User: The target is a VOC domain-containing protein from Hypocreomycetidae.

Target sequence: MASLIDHVYITVSNINRALPFYDRLLKPMGITRSVFNEGKNGLQGHPDIYGYGRGRRLFLWLKVGEVRAPSHVGFAAKSKEEVDAAYKEAIAEGGRPDVVFGGAPGPRKHYDDRYYAANILDADGNEIEITYKSFQHPSPGTD

Starting nanobody: EVQLVESGGGLVQAGGSLRLSCVASGITISENSMAWYRQPPGNERDWVATIWKDVTDYADSVKGRFTVSRDNAKNTLYLQMNSLEPEDTATYYCWDGNNVIWGQGTLVTVSS

Co-folded model of the target and the binder:
């Protein structure tokens, strides 16, 4: 599937806490940290940012700064096993279940019987979803 | 028929302990995402604890005092509640997140 979004930022308030969490959360999906851009090397006021992706394709950046409004980001997992592993790693590194959206791994039958996810809060309250969907949403007007 | 039946609630003095049980029938809960919630009188239902496989987590208000566990042979979920305070007074509910099923609840009253 061709990417429609080049990149997304998540703001974190404490980078020393956030890096171990996101490293462990994302590794089961093959997403790894590979780039650090120090803010002093950019324009005045540019934040420090840390890049995550697969190989040379980075799509997620942690931005160090004040968290004014926590983000919600859903990551597409390739299997239920990736969802399960991401949750286990995240809780082990200080994540919390996001119980408003279902928390621990399992079906999300209020959306669709084939929707399998885990919902996690990072230490700043950013909402992370790891989702495996074995379906495609139908276009309007198709069978 | 699928049921979750809570038990073990009652009246206890502050500082005391209770263990709640939730017996599941019609489903096997060993692989399910299970949780305890509580509803204080006149208030919304609040999350207490989650267990999935060997991974547990707790609301900040109960961390260190409550322990969620399960006995797969008995198909039963437990909540061990220690150092109880009056603020813990609520109806406690067992929840199966995989099937989206609630138990009927068991009342815990903590007197000062």
């Amino acid at each position: 599937m061709a990417s429609l979004i080049d990149h997304v930022y998540i703001t974190v308030s404490n980078i020393n806490r956030a890096l171990p969490f996101y490293d462990r959360l994302l590794k089961p999906m093959g997403i790894t940290r590979s780039v650090f851009n120090e803010g002093k090397n950019g324009l005045q006021g540019h934040p420090d940012i840390y890049g995550y992706g697969r190989g040379r394709r980075l799509f997620l950046w942690l931005k160090v700064g004040e968290v004014r409004a926590p983000s919600h980001v859903g990551f597409a997992a390739k299997s239920k096993e990736e969802v399960d592993a991401a949750y286990k790693e995240a809780i082990a590194e200080g994540g919390r279940p996001d119980v408003v959206f279902g928390g621990a791994p399992g079906p999300r039958k209020h959306y669709d019987d084939r929707y399998y996810a885990a919902n996690i809060l990072d230490a700043d309250g950013n909402e992370i979803e790891i989702t495996y969907k074995s379906f495609q949403h139908p276009s309007p007007g198709t069978d | 028929e699928v049921q979750l039946v809570e038990s073990g609630g009652g009246l206890v003095q502050a500082g005391g302990s209770l263990r709640l049980s939730c017996v599941a029938s019609g489903i096997t809960i060993s692989e399910n995402s299970m949780a305890w919630y509580r509803q204080p009188p006149g208030n919304e239902r609040d999350w207490v604890a989650t267990i999935w496989k060997d991974v547990t987590d707790y609301a900040d208000s109960v961390k260190g005092r409550f322990t969620v566990s399960r006995d797969n042979a008995k198909n039963t979920l437990y909540l061990q509640m220690n150092s109880l305070e009056p603020e813990d007074t609520a109806t406690y509910y067992c929840w199966d997140g995989n099937n989206v099923i609630w138990g009927q609840g068991t009342l815990v009253t903590v007197s000062s």

Advisor: All structures and binding effects here come from computation rather than measurement.

User: What does V55L+G97R do to the nanobody?

Advisor: Predicted binding is weaker, so the starting design remains the incumbent. Its V55, in CDR2, rests against the target's helical K88 and I91, while G97 in CDR3 grazes target P107. The mutant has no reliable pose, leaving its contacts and the cause uncertain.

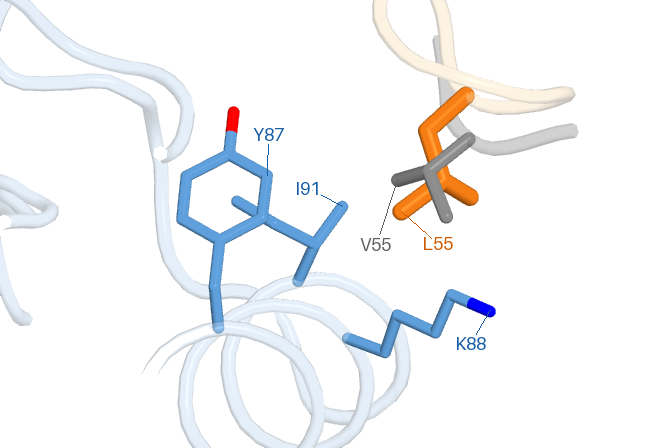
V55L is shown with the old side chain in gray, the new one in orange, and target Y87, K88 and I91 in blue. Dashes in these pictures mark polar contacts in a single prediction; the description keeps to bonds found in a majority of the models.

User: How about W52S+D57M?

Advisor: This mutant ranks far lower. In the incumbent's CDR2, W52 lies against target D84, Y87, A104 and P105, while D57 touches target P97 and forms a salt bridge with R96. The new contacts are uncertain, but serine probably cannot cover the same surface as tryptophan, and methionine has no charge to pair.

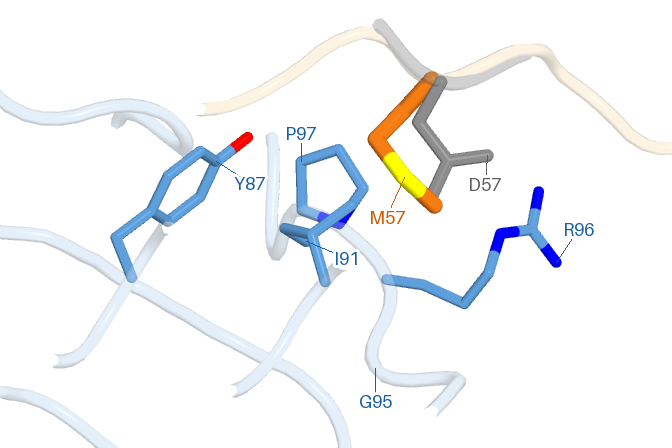
D57M is overlaid on the earlier pose, near target R96 and P97.

User: And S33A+V55I?

Advisor: Predicted affinity is higher, making this the incumbent. In CDR1, A33 keeps serine's contact with target A104, and I55 keeps valine's contacts with target K88 and I91. Binder D54 loses its salt bridge to target K88. Slightly more hydrophobic packing may outweigh that loss, though neither change can be credited alone.

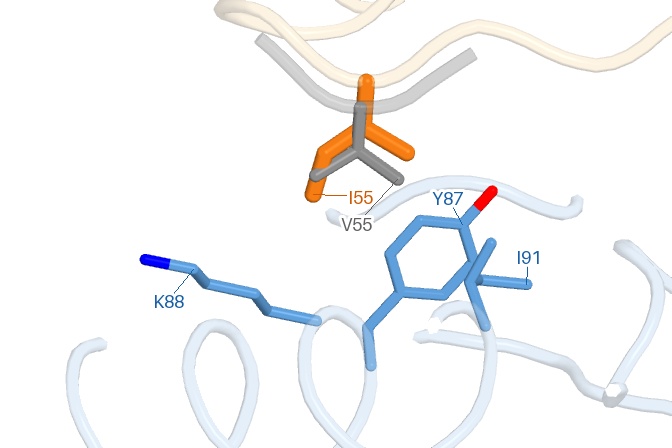
V55I appears beside target Y87, K88 and I91.

User: What happens with A33I+G97D?

Advisor: The predicted effect is strongly negative. Binder A33 sits against target A104, and binder G97 only brushes target P107. The mutant cannot be placed with confidence, so crowding of this target loop by the larger side chains is only a possibility.

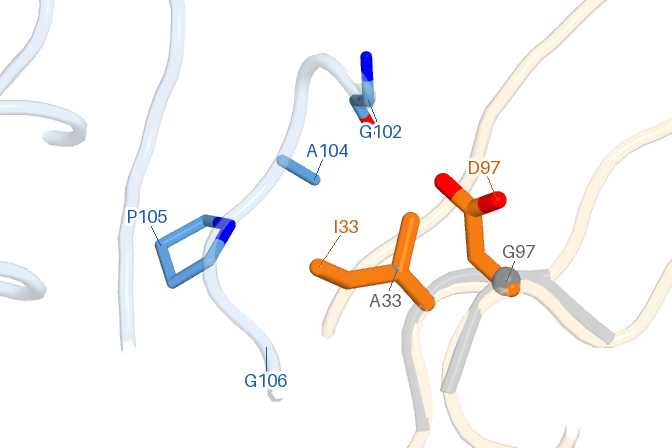
A33I+G97D is laid onto the earlier pose, by target A104, P105 and G106.

User: How does I55S+D57E fare?

Advisor: Predicted binding is much weaker, with no dependable pose. Serine removes most of the hydrocarbon that met target K88 and I91. Glutamate keeps the charge that paired with target R96, but its extra length may fit poorly beside target P97.

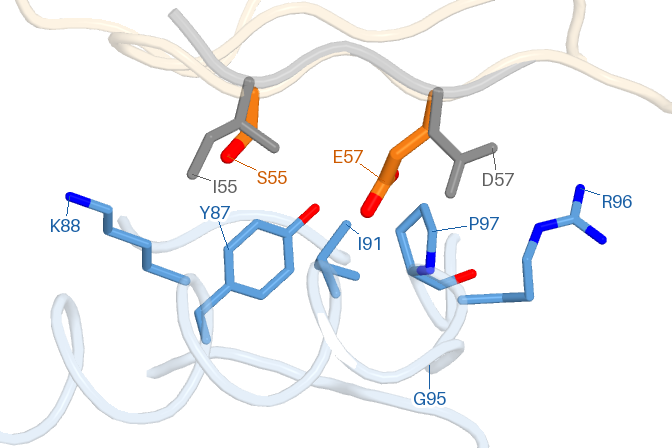
I55S+D57E is superimposed on the earlier pose, with target K88, I91, R96 and P97.

User: What about A33L+Y58N?

Advisor: It ranks far below the incumbent, and its placement is unclear. Leucine may be too large where A33 meets target A104. Y58 in CDR2 hydrogen-bonds to target R96 through backbone, so that contact says little about replacing its side chain.

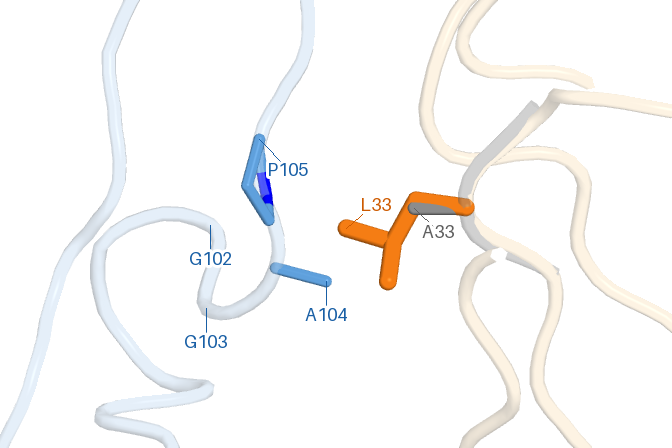
A33L is drawn on the earlier pose, near target G103, A104 and P105.

User: What is the effect of D57Y+Y58R?

Advisor: Predicted affinity is far lower. Tyrosine cannot make D57's salt bridge with target R96, and binder R58 brings a positive charge where Y58 had a backbone hydrogen bond to that same arginine. Bulk or repulsion could contribute, but there is no trustworthy pose to distinguish them.

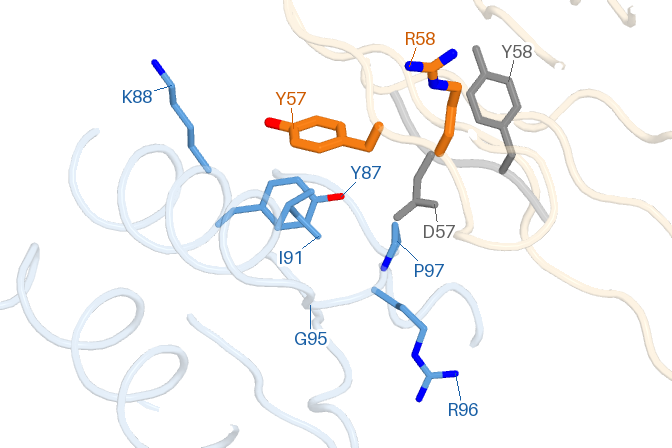
D57Y+Y58R is shown with target I91, R96 and P97.

User: And D57S+N99D?

Advisor: Predicted binding is much stronger, and this mutant becomes the incumbent. In CDR3, N99's hydrogen bond to target K109 becomes a salt bridge from D99. Binder S57 still touches target P97, but target R96 loses its salt bridges with binder D57 and D60 and its backbone hydrogen bond with binder Y58. The new charge pair, an easier fit for serine, or both may more than compensate.

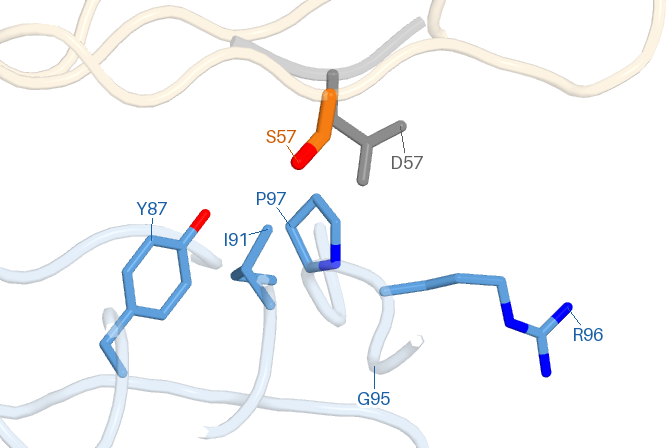
D57S appears near target I91, R96 and P97.

User: Where does S57F+N98I rank?

Advisor: It ranks far lower. The incumbent sets S57 against target P97 and N98, in CDR3, against target P107. A phenyl ring may overfill serine's space, and isoleucine removes a polar amide, but the mutant's contacts are unresolved.

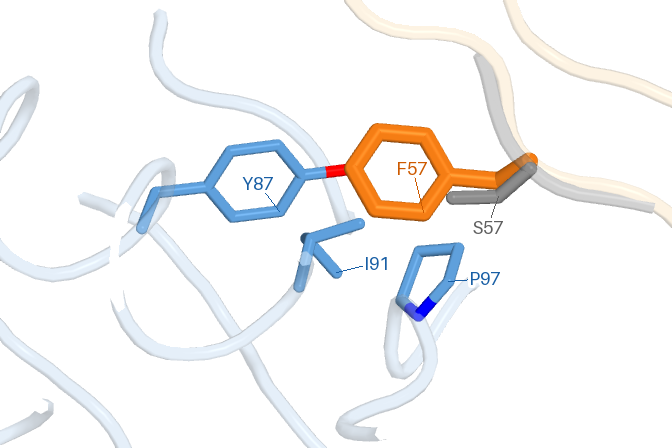
S57F is overlaid on the earlier pose, among target Y87, I91 and P97.

User: What comes of I55F+D99E?

Advisor: The predicted effect is large and negative, and no reliable pose emerges. Phenylalanine may be too bulky where I55 meets target K88 and I91. Glutamate retains D99's charge, although its longer reach could alter the pairing with target K109.

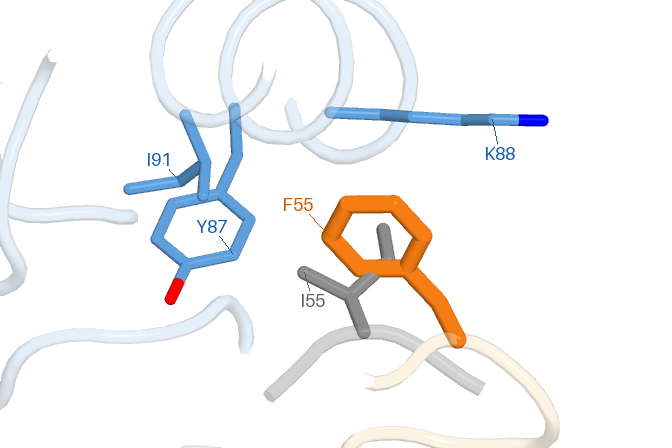
I55F is shown alongside target Y87, K88 and I91.

User: How about A33Y+N98R?

Advisor: Much lower affinity is predicted. In the incumbent, A33 now only skims target A104 and P105, while N98 contacts target P107. Tyrosine might crowd that loop and arginine might repel target K109, though the mutant's position is too uncertain to tell.

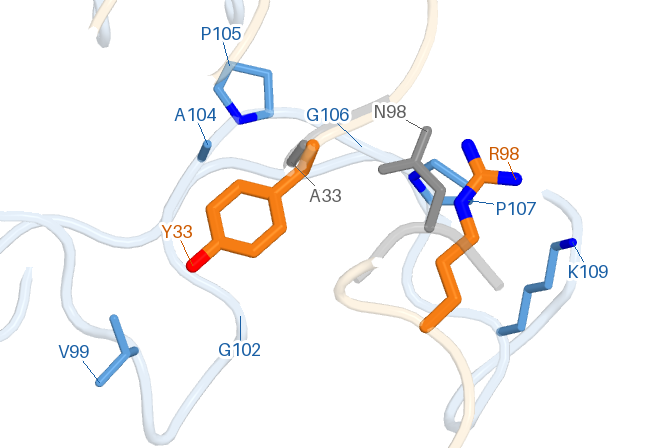
A33Y+N98R is placed on the earlier pose, with target A104, P105, P107 and K109.

User: And W52R+S57V?

Advisor: Binding is predicted to be far weaker, without a convincing pose. A flexible, charged arginine probably substitutes poorly for the broad ring lying against target D84, Y87, A104 and P105. Valine also adds a branch where S57 meets target P97.

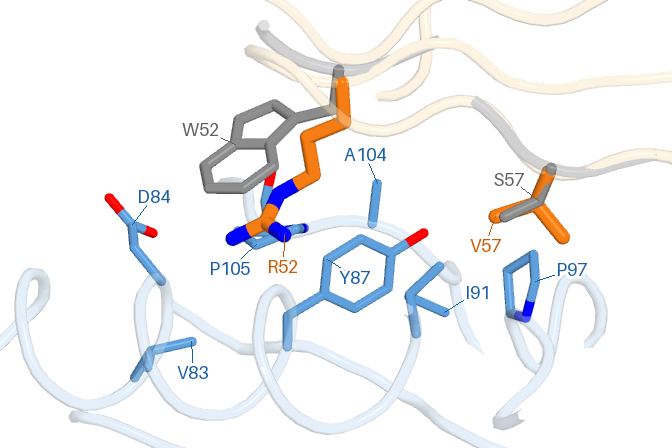
W52R+S57V is laid over the earlier pose, near target D84, Y87, P97 and P105.

User: What does T50V+S57I do?

Advisor: Predicted affinity is much lower. In CDR2, T50 lightly touches target Y87, P97, V99 and A104, whereas V50 settles against P97. Binder I57 keeps serine's contact with target P97 and also reaches I91. Binder D60 regains its salt bridge to target R96, but binder I55 loses target I91 and binder D99 loses its bridge to target K109. The added local packing seems to come at the expense of more useful contacts.

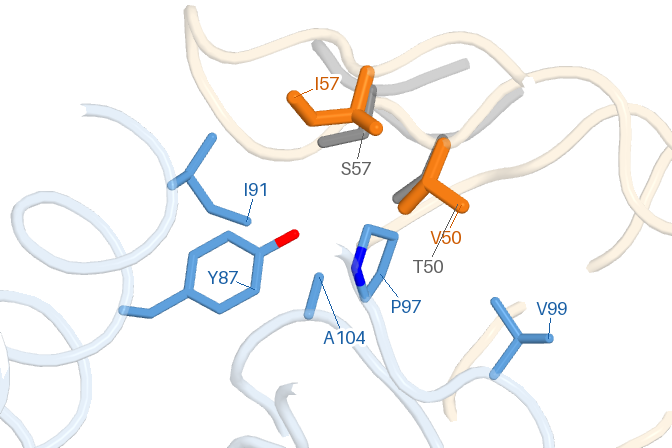
T50V+S57I appears with target Y87, I91, P97, V99 and A104.

User: How does S57A+D99F compare?

Advisor: It ranks lower. Binder A57 touches target P97 as serine did, but F99 makes only glancing contact with target K109, where D99 had a salt bridge. Losing that pair is a plausible cause, although the missing serine hydroxyl may matter too.

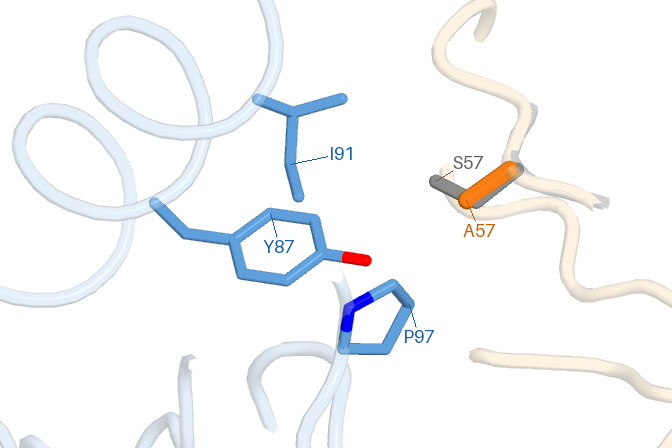
S57A is shown beside target Y87, I91 and P97.

User: What about K53M+N98I?

Advisor: The predicted effect is strongly negative. K53 in CDR2 forms a salt bridge with target D84, while M53 finds no lasting target contact. Binder I98 rests on target P107 as asparagine did. This points toward the lost charge pair, without ruling out N98I.

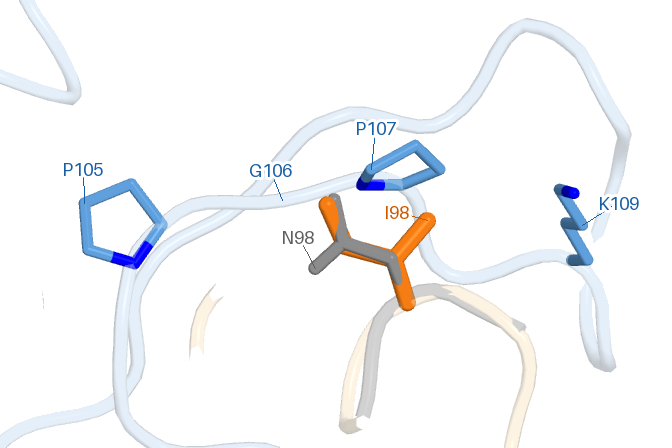
N98I is drawn with target P105, G106, P107 and K109.

User: Which design ranks highest overall, and what does this target want from a binder?

Advisor: The incumbent carrying S33A+V55I+D57S+N99D ranks highest, with much stronger predicted binding than the start and a confidently modelled interface.

Its sequence: EVQLVESGGGLVQAGGSLRLSCVASGITISENAMAWYRQPPGNERDWVATIWKDITSYADSVKGRFTVSRDNAKNTLYLQMNSLEPEDTATYYCWDGNDVIWGQGTLVTVSS

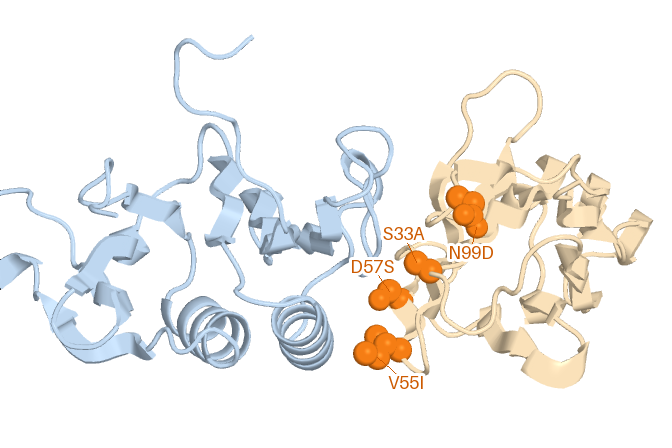
The whole final complex shows the target in pale blue and the binder in pale orange, with side chains that differ from the start as orange spheres.

The predictions favor a hydrophobic patch supported by complementary charges. The binder's aromatic W52 spans the target's helical D84 and Y87 and its loop residues A104 and P105, while framework W47, never varied, covers target P97 and V99. A medium-sized, beta-branched side chain, I55, suits target K88 and I91, and binder N98 rests on target P107. A positive K53 pairs with target D84, and a short, negative D99 pairs with target K109.

They also favor small residues at binder positions 33 and 57, here alanine and serine, and do not require salt bridges to target R96. They disfavor bulk at those two positions, replacement of W52, and loss of the charge at 53 or 99. Mutants with leucine, serine or phenylalanine at 55, a charge at 97, or isoleucine or arginine at 98 also rank lower. Because every mutant combines two changes, these preferences for individual positions remain inferences.